Student: The target is the DNA replication complex GINS protein PSF1.

Its sequence is: MFCEKAIELIRELQRTADGQLPAFNEDGIRQVLEEMKALYEQNQTDVNEAKSEGKTDLIPTIKFRHCCLLRNKRCILAYLYDRLLRIRSLRWEYGSVLPSAIRFHFAAEETEWFNQYKKSLATYMRSIGGEEGLDITQDMKPPKSLYIEVNIRTRVLVMQCGRVKQEFPVGYVSSSLLEKCP

The starting minibinder is: PRRPPTAARRFLDRLAAIADASPAARDGGPFRTAVRLLKRIDDEFRLVFDNRFYEVFGEEAYNRDFG

Predicted complex (target, then binder):
Amino acid sequence: MFCEKAIELIRELQRTADGQLPAFNEDGIRQVLEEMKALYEQNQTDVNEAKSEGKTDLIPTIKFRHCCLLRNKRCILAYLYDRLLRIRSLRWEYGSVLPSAIRFHFAAEETEWFNQYKKSLATYMRSIGGEEGLDITQDMKPPKSLYIEVNIRTRVLVMQCGRVKQEFPVGYVSSSLLEKCP
Amino acid sequence: PRRPPTAARRFLDRLAAIADASPAARDGGPFRTAVRLLKRIDDEFRLVFDNRFYEVFGEEAYNRDFG
Repeated sequence: MFCEKAIELIRELQRTADGQLPAFNEDGIRQVLEEMKALYEQNQTDVNEAKSEGKTDLIPTIKFRHCCLLRNKRCILAYLYDRLLRIRSLRWEYGSVLPSAIRFHFAAEETEWFNQYKKSLATYMRSIGGEEGLDITQDMKPPKSLYIEVNIRTRVLVMQCGRVKQEFPVGYVSSSLLEKCP
Repeated sequence: PRRPPTAARRFLDRLAAIADASPAARDGGPFRTAVRLLKRIDDEFRLVFDNRFYEVFGEEAYNRDFG
């Protein structure tokens, strides 16, 4: 059955708890891409053959493979997107320094994205301090209650910023993408 | 026939920017490989397939099955 590897990628994520990130599944991704390549090449062959013979009875098979290509694409995108959302959540759970056991599960590009996310978050938090008139150079030892207020505001604002910066609604990449071809 | 980018395509373009901005931590790292191949598949397969199908079966069949 087509798309089985792509669906397994999504189910791998669904089997893990929200706060856990399995290792990046390099082999699974590679297998899905090879399936997509084969589907494309088979479609090109059938379209060319149908032209030579004037056959329209190949159209249903061509359409089915096209739907499989679209489903595989959506599954890969959902896999990559859900992983980035989990990596973002790890910044909030563990702070800027993640345990090495977790970092070992990142792809290199995910690590770079995480580092850039951290920089953007830090820049935004400094911007909030400036916008409220807080002079960073005046007093670097705030009272305990002020320190607590800054942490609370930072947490709320980054949640809002994350929502504003997302192109996809969080639910867009749900498992419902797996039920049938579009 | 040309179509405007979907939300999924815009997200793919953002993933591609992430992949392109990364130093090559490994030659052909798995995230970069996946995103670049998927973007190439989406660009080439969709455009080439749509044009070829249109050429072979015509506008009516194309619109019925892929429009």

Every structure and effect here is a computer prediction, with nothing measured in a lab. What does the first trial, D42Y, do?

Tutor: Binder Asp42, in helix 2, forms a salt bridge with target Lys73. Swapping it for tyrosine is predicted to destabilize the complex, so the starting design remains the reference, meaning the best design so far. The variant cannot be placed reliably on the target, leaving its contacts unknown. Losing the negative charge opposite the lysine is a plausible cause, as is the added bulk.

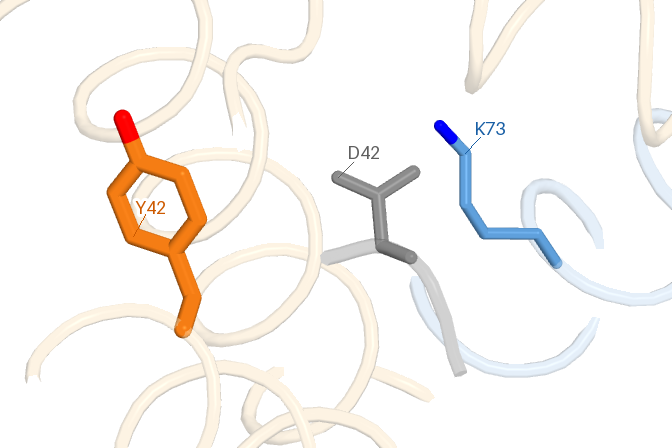
D42Y beside target Lys73, with the variant laid onto the earlier pose, the old side chain in gray, the new one in orange and the target residue in blue. In every panel, a dashed line is a polar contact in that particular model; the text counts only contacts that most of the models share.

Student: What about F11L, in helix 1?

Tutor: Binder Phe11 rests against target Leu77, Tyr81 and Phe168. Leucine is predicted to stabilize the complex greatly, and this variant becomes the reference. Leu11 keeps the contacts with Leu77 and Tyr81 but gives up Phe168. Elsewhere, binder Phe31 gains target Leu84, binder Arg26 loses its salt bridge to target Glu26, and binder Arg52 comes near the like charge of target Lys51. The smaller side chain may let the binder settle better against the target's helix, though these mixed changes don't explain the size of the gain.

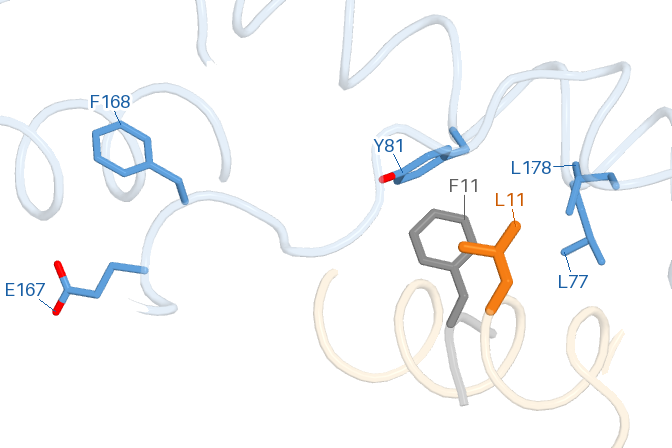
F11L with target Leu77, Tyr81, Glu167, Phe168 and Leu178.

Student: With Leu11 carried forward, how does F66A fare?

Tutor: Phe66, in the binder's third helix, lies against target Ile62, Lys63 and His66. Cutting it back to alanine destabilizes the predicted complex. Ala66 has no lasting contact with the target, and binder Val56 and Phe57 both lose target Val47. A methyl group probably cannot fill the space the ring occupies.

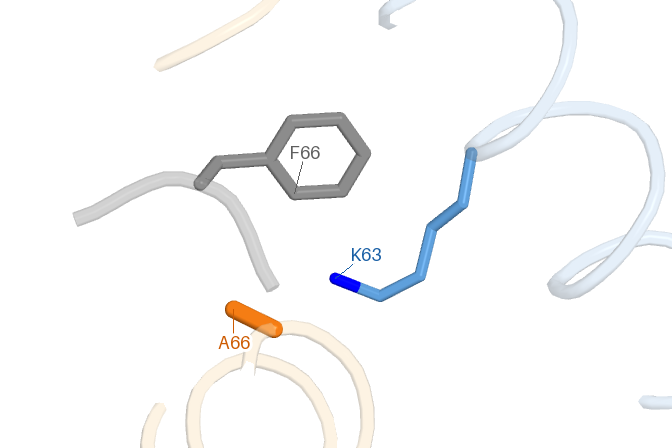
F66A near target Lys63, with the old binder laid onto the new pose.

Student: And F66S, at the same position?

Tutor: This trades the same ring, with its packing on target Ile62, Lys63 and His66, for a small polar group. The swap is predicted to destabilize the complex, so Phe66 stays. Serine finds no steady partner, binder Val56 and Phe57 again lose target Val47, and binder Ile41 loses target Met36. Both small replacements suggest that bulk here helps seat the neighboring helix too.

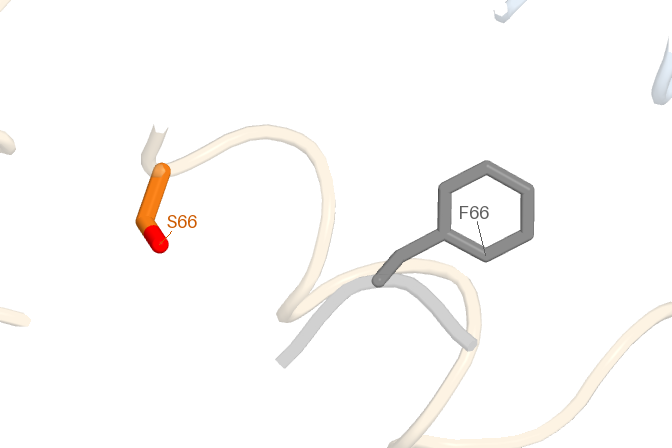
F66S, with the old binder laid onto the new pose and no target residue close enough to draw.

Student: What happens with S22Y?

Tutor: Binder Ser22 sits in the loop after helix 1, touching target Glu109 and Glu112. With tyrosine, predicted stability is about the same, and the reference stands. The ring keeps Glu112 and reaches target Trp113 and Gln116 in place of Glu109. The loop seems to have room for a large residue, but the exchanged contacts bring no clear benefit.

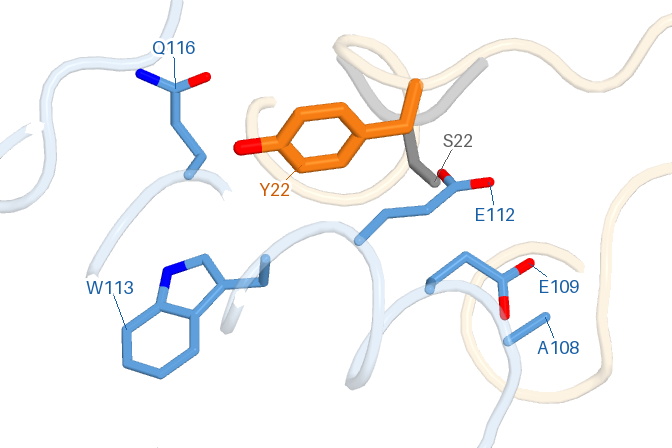
S22Y among target Glu109, Glu112, Trp113 and Gln116.

Student: How about L38D, in helix 2?

Tutor: Binder Leu38 nestles among target Leu33, Met36, Lys73, Ile76 and Leu77. Aspartate is predicted to destabilize the complex severely and is not kept. No dependable pose emerges for this variant. The likely trouble is burying a charge in a mostly hydrophobic patch: aspartate would have to shed its water, and the nearby lysine apparently cannot compensate.

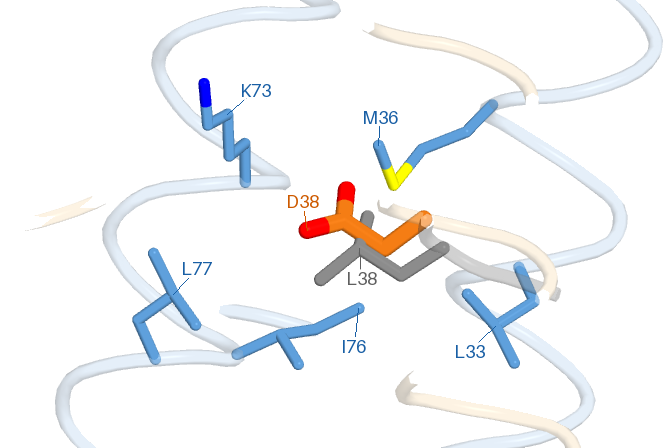
L38D with target Leu33, Met36, Lys73, Ile76 and Leu77.

Student: What does T6S do?

Tutor: Thr6, in the binder's opening loop, has no consistent contact with the target. The swap leaves the modelled complex about as stable as before, so threonine stays. Serine has no regular partner either, which suggests that the missing methyl group matters little to the interface.

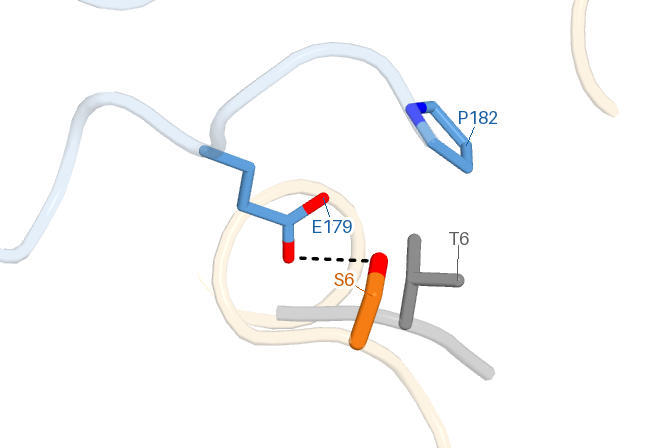
T6S with target Glu179 and Pro182.

Student: And F45Y, in helix 2?

Tutor: In the reference, binder Phe45 presses against target Tyr40, His66 and Leu69. Adding a hydroxyl is predicted to stabilize the complex, making this the new reference. Tyr45 preserves that packing and adds hydrogen bonds to target Asn43 and His66. The site probably suits tyrosine because it offers both a surface for the ring and polar partners at its tip.

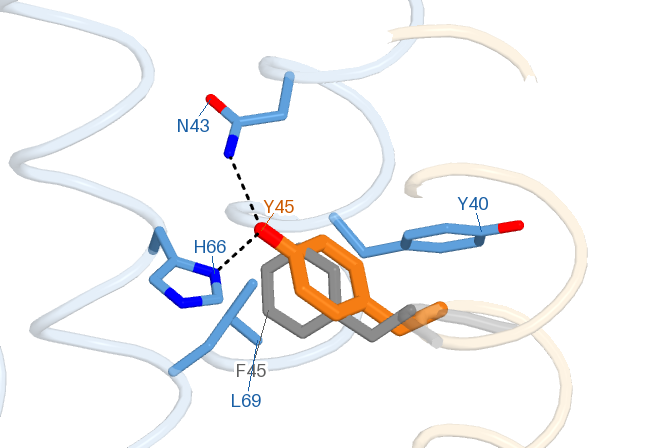
F45Y among target Tyr40, Asn43, His66 and Leu69.

Student: Building on Leu11 and Tyr45, what comes of L37R?

Tutor: Binder Leu37, in helix 2, leans on target Leu33. Arginine makes no appreciable difference to predicted stability and is not adopted. It still touches Leu33 and forms a salt bridge with target Glu34, while binder Ile41 loses target Lys37. That loss may offset the bridge, or the bridge may be worth little where water competes for both charges.

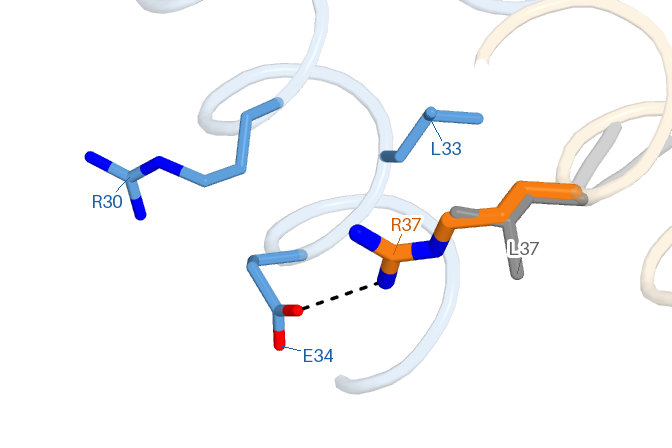
L37R beside target Arg30, Leu33 and Glu34.

Student: What about A8S, in helix 1?

Tutor: Binder Ala8 only grazes target Lys73 and Leu77. The prediction is essentially unchanged by serine, so alanine remains. Ser8 makes a hydrogen bond to that lysine, and binder Ile41 loses target Lys37. A bond at the rim of the interface may simply replace one with water.

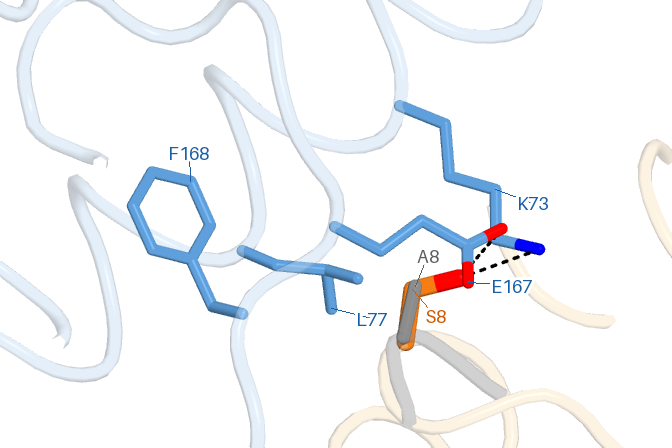
A8S with target Lys73, Leu77, Glu167 and Phe168.

Student: How does the loop respond to S22H?

Tutor: In the current reference, binder Ser22 forms a hydrogen bond with target Glu112. Histidine is predicted neither to stabilize nor to destabilize the complex noticeably, and serine stays. His22 lies against Glu112 without that bond. Binder Phe31 picks up target Glu110, while binder Ile41 loses target Lys37. Together with the tyrosine trial, this suggests a tolerant position.

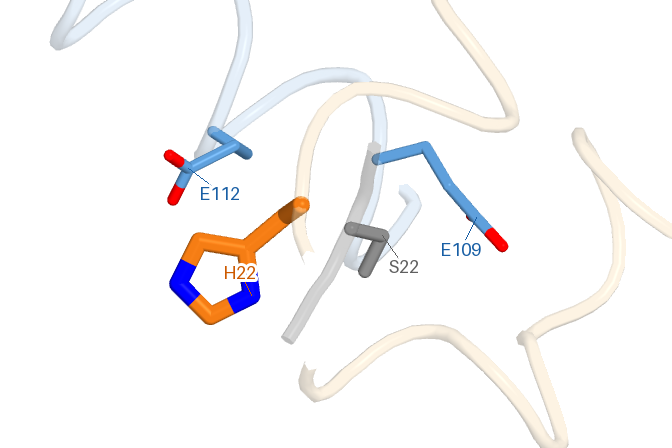
S22H near target Glu109 and Glu112.

Student: And L37M?

Tutor: Binder Leu37, resting on target Leu33, gives way here to a more flexible hydrophobic residue. Computed stability holds about level, and the reference is unchanged. Met37 keeps the contact, and binder Ile41 gains target Leu33 while losing target Lys37. Leucine, arginine and methionine all offer a stretch of hydrocarbon, which may be all this spot needs.

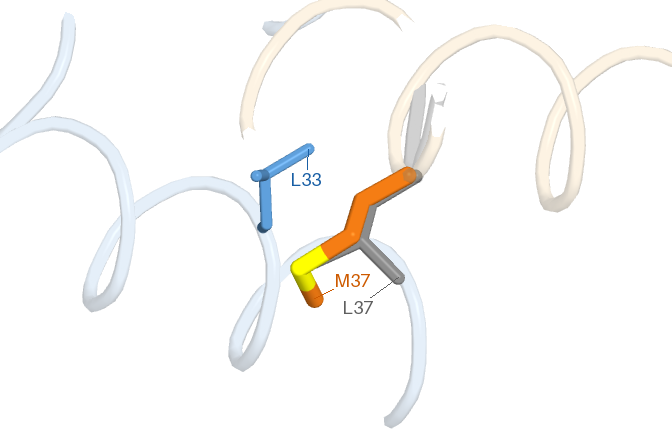
L37M beside target Leu33.

Student: What is the effect of F53L?

Tutor: Binder Phe53, late in helix 2, contacts target Ile62. The complex is predicted to be about equally stable with leucine, which is not carried forward. Leu53 only brushes target Val47 and Ile62. Since looser packing costs so little, this ring is probably a minor contributor.

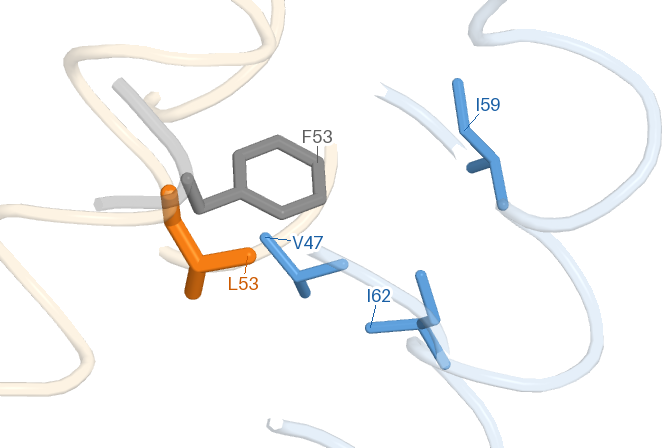
F53L with target Val47, Ile59 and Ile62.

Student: How about R14K, in helix 1?

Tutor: Binder Arg14 touches target Glu167 in the starting design but has no steady partner in the reference. Lysine is a neutral swap in the prediction, so arginine stays. Lys14 makes no persistent contact either, and with the positive charge preserved, the target probably sees little difference.

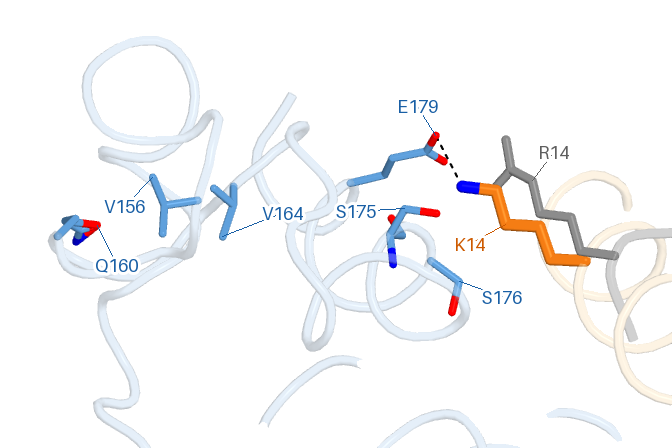
R14K with target Val156, Gln160, Val164, Ser175, Ser176 and Glu179.

Student: What does V48K do?

Tutor: Binder Val48, in helix 2, makes only glancing contact with target Tyr40 and Gln44. Predicted stability hardly moves, and valine is retained. Lys48 skims the same residues. Its charge can presumably stay in water at this edge of the interface.

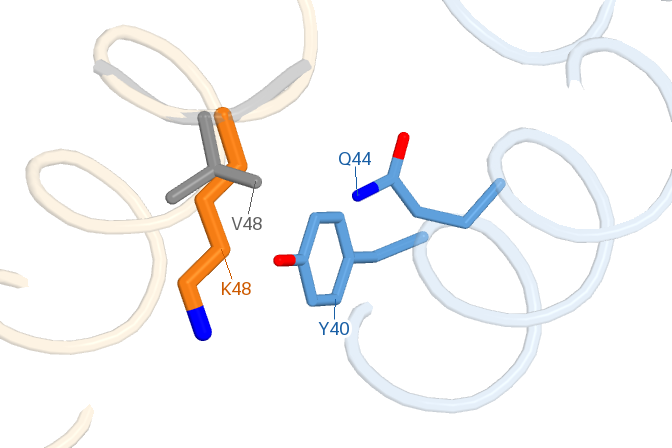
V48K near target Tyr40 and Gln44.

Student: And D65V, in helix 3?

Tutor: Binder Asp65 touches target Ile59 and forms a salt bridge with target Lys63. Valine is predicted to stabilize the complex, and the variant becomes the reference. Val65 fits against target Lys63 and His66. Binder Arg64 gains a backbone hydrogen bond to Lys63, and binder Phe49 gains target Tyr40 and Gln44. Lysine has a long hydrocarbon stem as well as a charge, and packing here, with the accompanying adjustments, seems to outweigh the lost bridge.

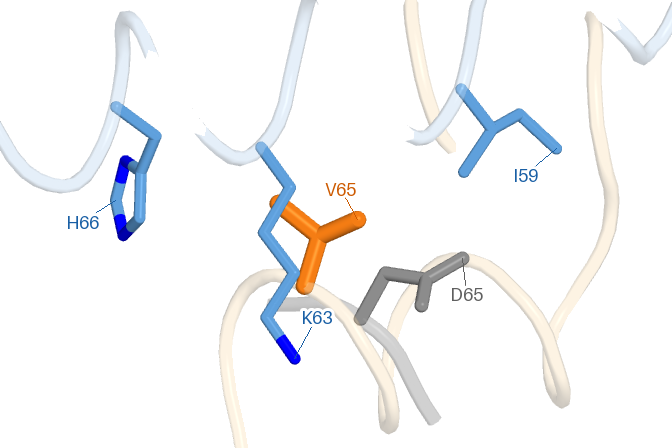
D65V with target Ile59, Lys63 and His66.

Student: Which design ranks highest overall?

Tutor: The one combining F11L, F45Y and D65V, whose complex is predicted to be far more stable than the starting one, with a confidently modelled interface.

Its sequence is: PRRPPTAARRLLDRLAAIADASPAARDGGPFRTAVRLLKRIDDEYRLVFDNRFYEVFGEEAYNRVFG

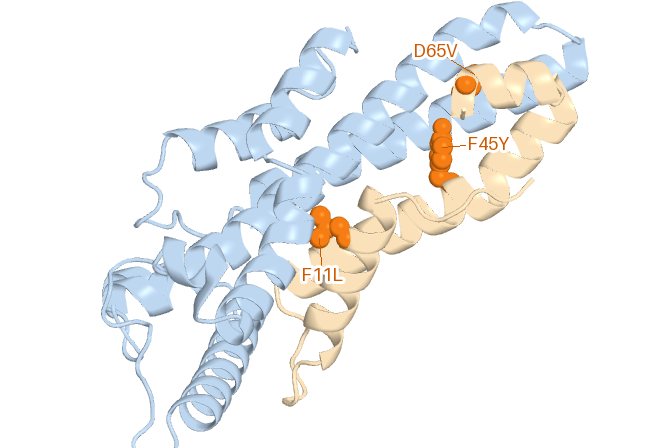
The whole final complex, with the target in pale blue, the binder in pale orange and the side chains changed by F11L, F45Y and D65V as orange spheres.

Student: So what does this target want from a binder?

Tutor: The predictions favor a long hydrophobic face with a few well-placed polar groups. Binder helix 2 supplies most of it, with nonpolar Leu38 in the patch around target Met36 and Ile76, acidic Asp42 opposite target Lys73, and Tyr45 both packing and hydrogen bonding at target His66. Binder Phe31, Phe49, Val56 and Phe57 extend that face, although no swap tests them.

On either side, the predictions prefer leucine to phenylalanine at binder position 11, valine to aspartate at 65, and a large ring to a small side chain at 66. Binder positions 6, 8, 14, 22, 37, 48 and 53 accept the swaps tried without clear gain, even when a new hydrogen bond or salt bridge appears. The changes to avoid in the binder are putting aspartate at 38, trading the acid at 42 for tyrosine, and shrinking Phe66 to alanine or serine.